# Side-chain replacements in a minibinder for a putative pre-16S rRNA nuclease

Target, a putative pre-16S rRNA nuclease from Pseudomonadota (possibly one domain of it): MSTLAMPDVPSHLHTFLAFDYGLKRTGVAVGSRLLRSAQPQGTIQAVGEARFAPIEARIREWQPDALVVGVPFHPDGASHENTERARKFARQLRGRYRLPVFEVDERYSTTEALQAGAKDADAAAACIILEQFLRNLP

Starting minibinder, 66 residues: HLSAEQRARYRPIFRFIRFLIALGKSHARSQQADYPGSEIAEFYAEVDGELEEMKKGVERLLELVA

Predicted structure:
């Protein structure tokens, strides 16, 4: 029997770019391990392959050490219709950019509460995902 | 000519400075978008230009500690 903790995130990874994956919109946030905080960085409005050129531009702009992808699940842990799409997106990021990619279970964030009041709900959700990820780092 | 220990000490410092410069540039671009054609936009265009020169400087420092 084993108890698995959070993924081992190498200590030299300091700057992260995070994505809240959606079919037509992908929220973006950037953050620092040293600050333990994130800033919203807008929304990529593109479907399928078209999203990767804007993603590459964000990677060039921020030069992150690693990427973070939120993965949605139903509250009981069952796969959401977007669960496999988000996992595929994470695999595509790994293959295209040769950066470490960490997947974060979105059930452990409060993104639903912010969606009701946020100006850019997708970017705000990416920000919450990234801040939860940063908070759990050693 | 820096030692491996010195490079490891400075590399994360310069990477963090690079990150802060990118944050400043992001803010400057946001201000230009919010106030187009204004004296505010002209000021932040100048700020963005100064931060670009700082970015070039920190990139050279990162090469030294690579």
């Amino acid at each position: 029997m084993s108890t698995l903790a959070m993924p081992d995130v190498p200590s030299h990874l300091h700057t992260f770019l995070a994505f809240d994956y959606g079919l037509k919109r992908t929220g973006v946030a950037v953050g620092s391990r040293l600050l333990r905080s994130a800033q919203p960085q807008g929304t990529i409005q593109a479907v399928g392959e078209a999203r990767f050129a804007p993603i590459e531009a964000r990677i060039r702009e921020w030069q992150p050490d690693a990427l973070v992808v939120g993965v949605p699940f139903h509250p009981d842990g069952a796969s959401h219709e977007n669960t496999e799409r988000a996992r595929k997106f994470a695999r595509q990021l790994r293959g295209r950019y040769r950066l470490p990619v960490f997947e974060v279970d979105e059930r452990y964030s409060t993104t639903e509460a912010l969606q009701a009041g946020a100006k850019d709900a997708d970017a705000a959700a990416a920000c919450i995902i990234l801040e939860q990820f940063l908070r759990n780092l050693p | 000519h820096l030692s491996a220990e010195q490079r490891a000490r400075y590399r994360p410092i310069f990477r963090f400075i690079r990150f802060l410069i990118a944050l400043g540039k992001s803010h400057a671009r946001s201000q230009q978008a919010d106030y187009p054609g204004s004296e505010i936009a002209e000021f932040y265009a100048e700020v963005d230009g100064e931060l670009e020169e700082m970015k070039k400087g920190v990139e050279r420092l990162l090469e030294l500690v690579a």

The site combined strand residues, exposed loops and a stretch of helix on the target. From the binder's first helix, F16 lay against the target's loop leucines L34 and L35, while F19 covered its strand residues T15, G31 and S32 and its helical W62. Binder residues R18, A22, L23, S26 and R29 met target residues Q39, Q41, E61, W62 and Q63.

All structures and outcomes described here came from computational prediction, and none from experiment. Each variant was compared with the template, the best design up to that point. Replacements always refer to the binder.

## F16W and F19L

The first variant enlarged F16, which rested on target L34 and L35, and shrank F19, which covered target T15, G31, S32 and W62. It was a much poorer predicted binder. The model could not place it reliably, so its contacts were unknown. Both new residues were hydrophobic, suggesting that shape mattered as well as nonpolar character.

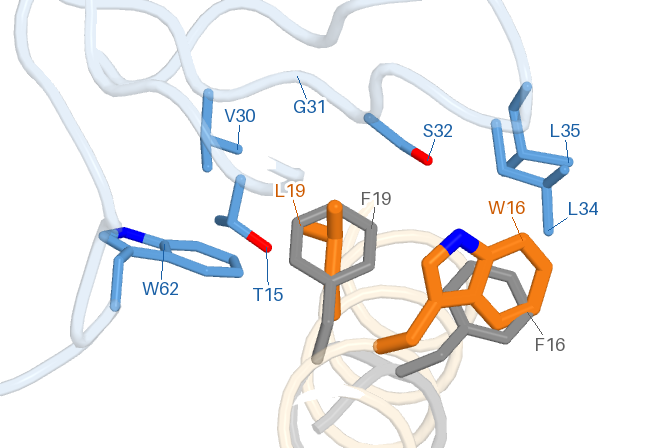
F16W and F19L near target T15, G31, S32, L34, L35 and W62, with old side chains in gray, new ones in orange and target residues in blue. Throughout, dashed lines are the polar contacts of just the one model drawn; the text follows the consensus of the predictions, so the two can differ.

## E59Q

E59, in the binder's second helix, had no consistent partner on the target. When it became glutamine, predicted binding was essentially unchanged, and the template was retained. Q59 only grazed target Q63, so the position probably lay too far out for the lost charge to matter.

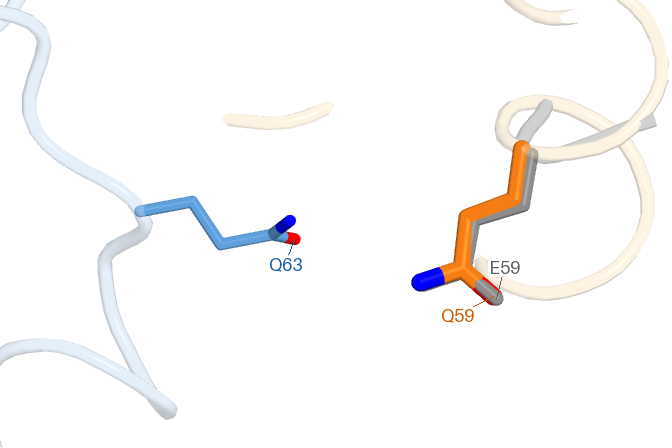
E59Q beside target Q63.

## L23K

Lysine replaced L23, which nestled against target Q39 and W62. This was predicted to be severely damaging, and no dependable binding mode emerged. A likely reason was that a flexible, charged side chain could not reproduce leucine's compact fit against the tryptophan.

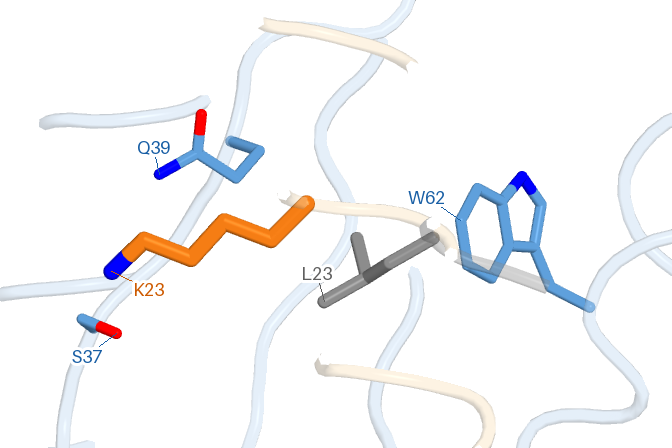
L23K with target S37, Q39 and W62.

## R18T and F19T

Threonines replaced R18, which leaned on target Q63, and F19, which spanned the strands and W62 of the target. Predicted binding was greatly reduced, and the variant's position was uncertain. Threonine is short and a poor helix former, so lost reach and a weakened helix were both plausible causes.

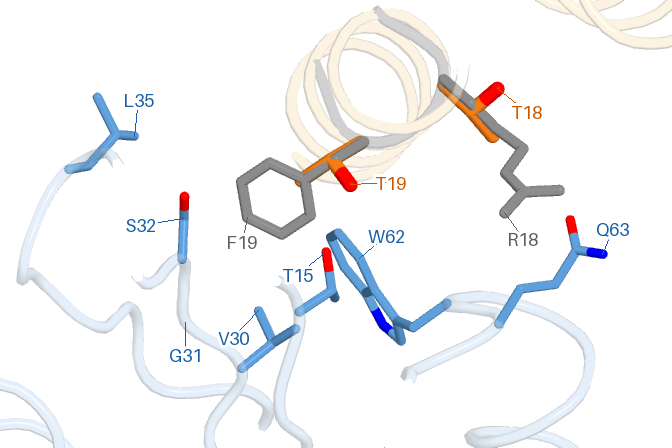
R18T and F19T, overlaid on the template's pose, near target T15, G31, S32, W62 and Q63.

## F16L and E59R

This variant put leucine at F16, the partner of target L34 and L35, and reversed the charge of E59, which had no steady contact. It was a poorer predicted binder, without a trustworthy placement. Leucine may have covered the loop less well, although the arginine could also have contributed.

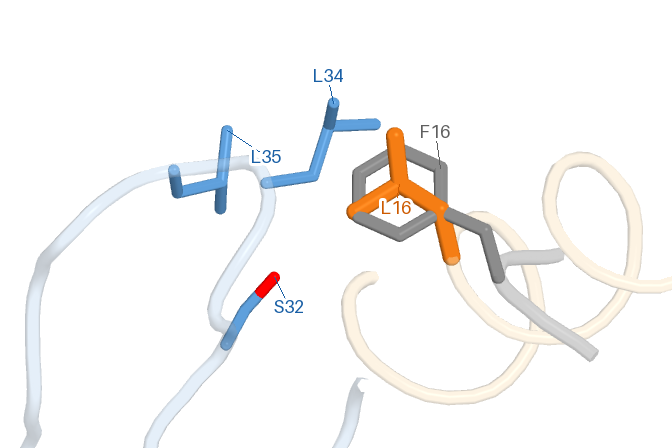
F16L with target S32, L34 and L35.

## F16A and F19H

Alanine replaced F16 at the target's leucine pair, and histidine replaced F19 over its strands and W62. The combination was predicted to be very harmful, and the model settled on no convincing complex. Alanine removes a ring and histidine substitutes a smaller, polar one, so both probably offered too little nonpolar surface.

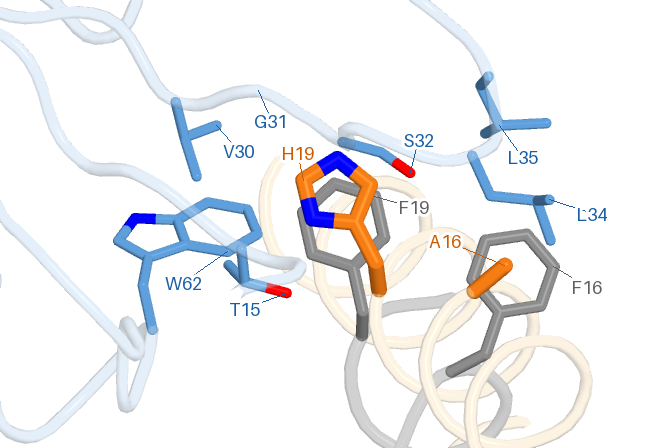
F16A and F19H near target T15, G31, S32, L34, L35 and W62.

## F16L and F19M

The same phenylalanines, on the target's leucine loop and strands, became leucine and methionine. Predicted binding was sharply reduced, again with no reliable arrangement. These are usually conservative replacements, but neither supplies the broad, flat face that the site appeared to favor.

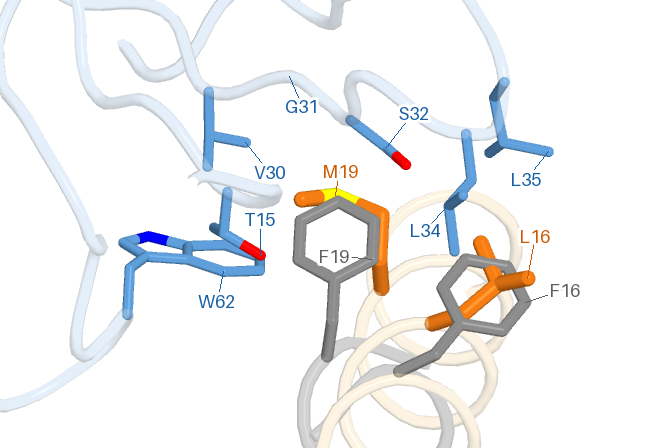
F16L and F19M near target T15, G31, S32, L34, L35 and W62.

## P12L

P12, in the binder's first helix, only brushed target H14. Replacing it with leucine was predicted to be helpful, and this variant became the template. L12 packed against H14, presumably because its longer side chain closed the gap. Leucine also restores the backbone NH that proline lacks, which may have steadied the helix.

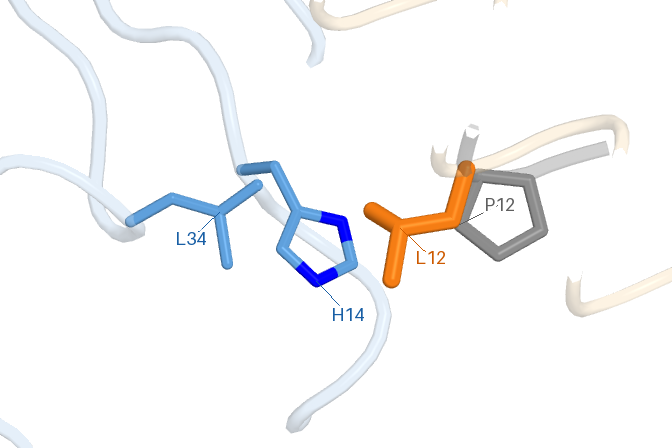
P12L with target H14 and L34.

## A22L and K56E

A22, which touched target W62, became leucine, and K56, a second-helix residue with no regular target contact, became glutamate. The result was a far poorer predicted binder that could not be positioned with confidence. No contacts were available to explain this or to separate the added bulk from the charge reversal.

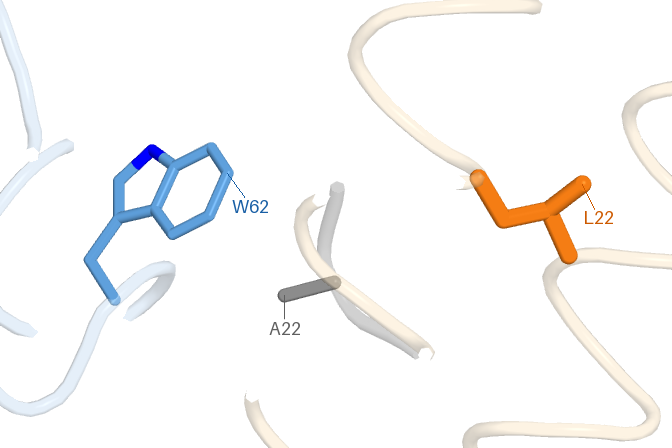
A22L, overlaid on the template's pose, beside target W62.

## A22L and E59D

Leucine again replaced A22 next to target W62, this time with aspartate for E59, which in this template skimmed target Q63. Predicted binding was greatly improved, and both replacements joined P12L in the template.

L22 lay against target E61 as well as W62, whereas D59 had no steady contact. Binder R15 and R18 gained hydrogen bonds to the backbone of target Q63 and E61, respectively, and binder D34 formed a salt bridge with target K119. Binder S26 no longer packed on W62. The leucine may have filled spare room and reseated the helix, but neither replacement was tested alone. Since L22 could evidently be accommodated, K56E became the likelier culprit in the previous variant.

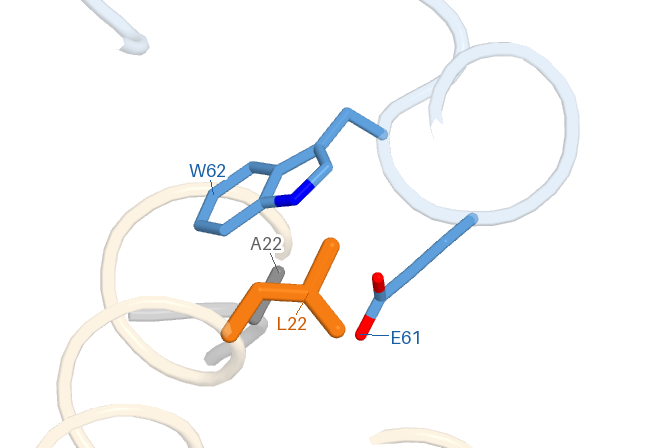
A22L with target E61 and W62.

## F16L and S26Q

Leucine replaced F16 on target L34 and L35, and glutamine replaced S26, which hydrogen-bonded to target Q41. The pair was predicted to be harmful. Both new residues kept those partners and binder F19 reached target L35, but the salt bridge from binder D34 to target K119 disappeared. A smaller residue at one point and a longer one at another may have shifted the helix.

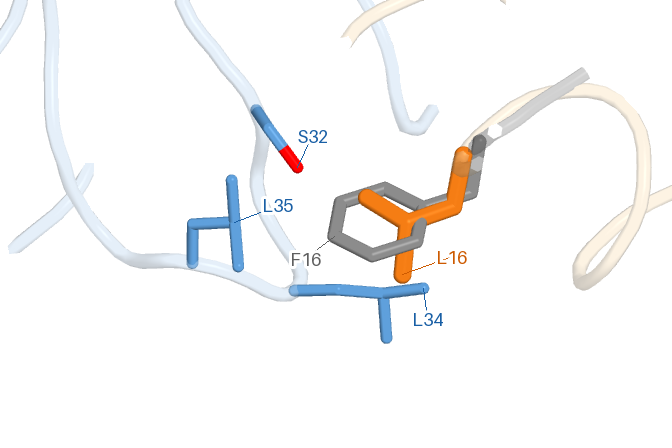
F16L beside target S32, L34 and L35.

## L12N and F16M

In this template, L12 contacted target H14 and L34, next to F16 on target L34 and L35. With asparagine at 12 and methionine at 16, the variant was a much poorer predicted binder.

N12 hydrogen-bonded to H14 and still touched L34, M16 kept both leucines, and binder F19 and L20 picked up target L35. However, binder R15 lost its hydrogen bond to the backbone of target Q63. The new contacts apparently did not make up for that bond and for a less substantial nonpolar cover over the loop.

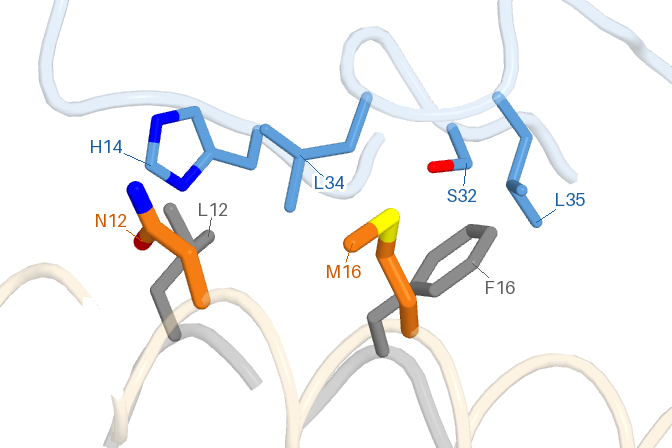
L12N and F16M with target H14, S32, L34 and L35.

## F16M and F19V

Methionine replaced F16 at the target's leucine pair, and valine replaced F19, which by now covered target V30 along with T15, G31, S32 and W62. This was predicted to be highly damaging. M16 held only L34, V19 reached only T15, and binder L12 lost target L34. Valine was probably too short to bridge the strands and the tryptophan, leaving the center of the interface underfilled.

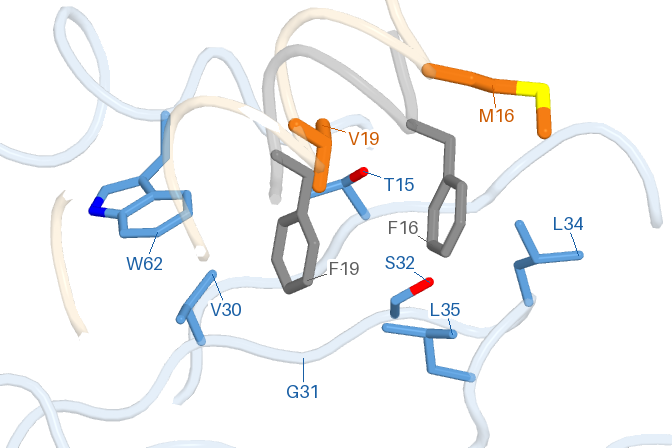
F16M and F19V near target T15, V30, G31, S32, L34, L35 and W62.

## R15K

Binder R15 formed a salt bridge with target D65 and a hydrogen bond to the backbone of target Q63. With lysine in its place, predicted binding was reduced. K15 kept the salt bridge but not the hydrogen bond, and binder L12 slipped off target L34. Charge alone thus seemed insufficient: arginine's branched guanidinium group can engage separate partners more readily than lysine's single amino group.

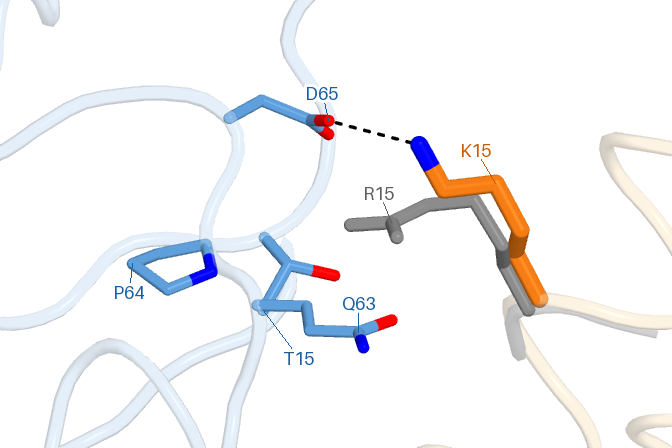
R15K with target T15, Q63, P64 and D65.

## F16P and L23H

Proline replaced F16, on target L34 and L35, and histidine replaced L23, on target Q39 and W62. Predicted binding was severely reduced. P16 had no lasting target contact, H23 kept Q39 but lost W62, and binder L12 parted from target L34. Nonpolar packing was lost at both positions, and a proline within the helix may also have distorted it.

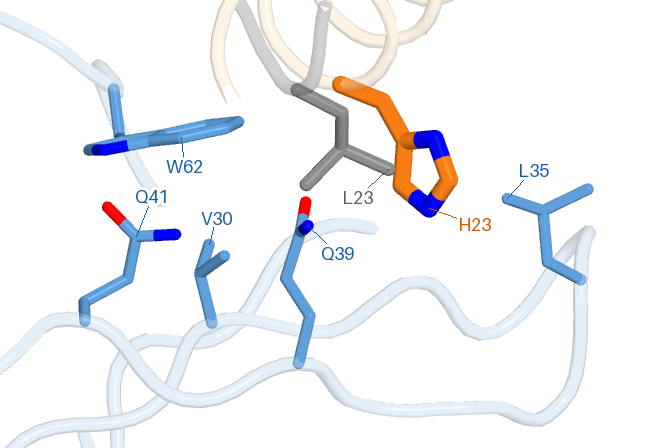
L23H near target L35, Q39, Q41 and W62.

## F16W

Here F16, lying on target L34 and L35, became tryptophan with no accompanying replacement. The variant was a poorer predicted binder. W16 touched the same leucines, so the contacts did not explain the loss. Since variants with smaller residues here had also fared worse, phenylalanine's particular size and shape may have suited the loop best.

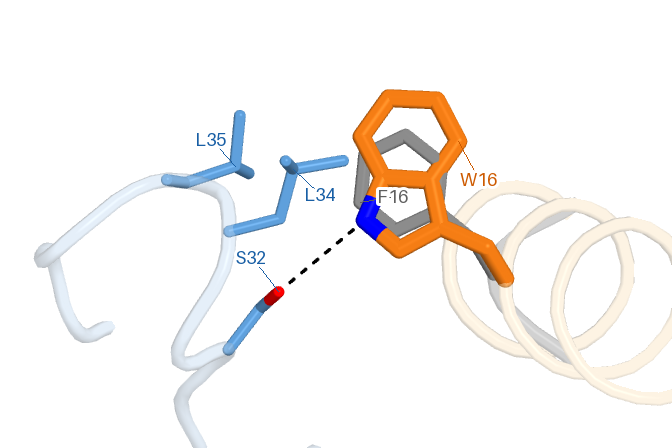
F16W with target S32, L34 and L35.

## The final design

The best design overall carried P12L, A22L and E59D. It was a far better predicted binder than the starting design, and its interface was modelled with confidence.

Final sequence: HLSAEQRARYRLIFRFIRFLILLGKSHARSQQADYPGSEIAEFYAEVDGELEEMKKGVDRLLELVA

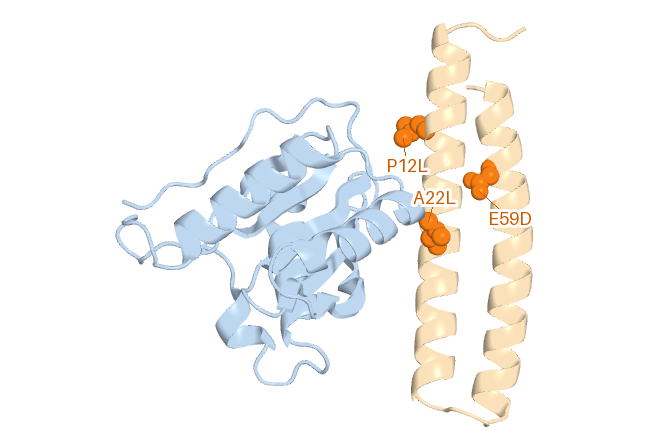
The final complex, with the target in pale blue, the binder in pale orange and side chains that differ from the start as orange spheres.

## What the target wanted from a binder

The predictions favored a single binding helix with a nonpolar center. Leucine at binder position 12 and phenylalanine at 16 covered the target's H14, L34 and L35. Phenylalanine at 19 joined the target's strands to its W62, and leucines at 22 and 23 packed around that tryptophan. Support for F19 and L22 came from paired replacements, so their individual contributions were less certain.

Polar contacts lined this core. Arginine was preferred to lysine at 15, where it engaged both D65 and the Q63 backbone of the target. The best model also had binder R18 and R29 on target E61, binder S26 on target Q41, and binder D34 on target K119, though none of these was tested alone.

The predictions argued against smaller or polar residues at 16 and 19, tryptophan or proline at 16, lysine at 23 and, more tentatively, histidine at 23, asparagine at 12 and glutamate at 56. Even replacements that preserved hydrophobicity or charge often lowered predicted binding, which suggested that this site also required the right shape and reach.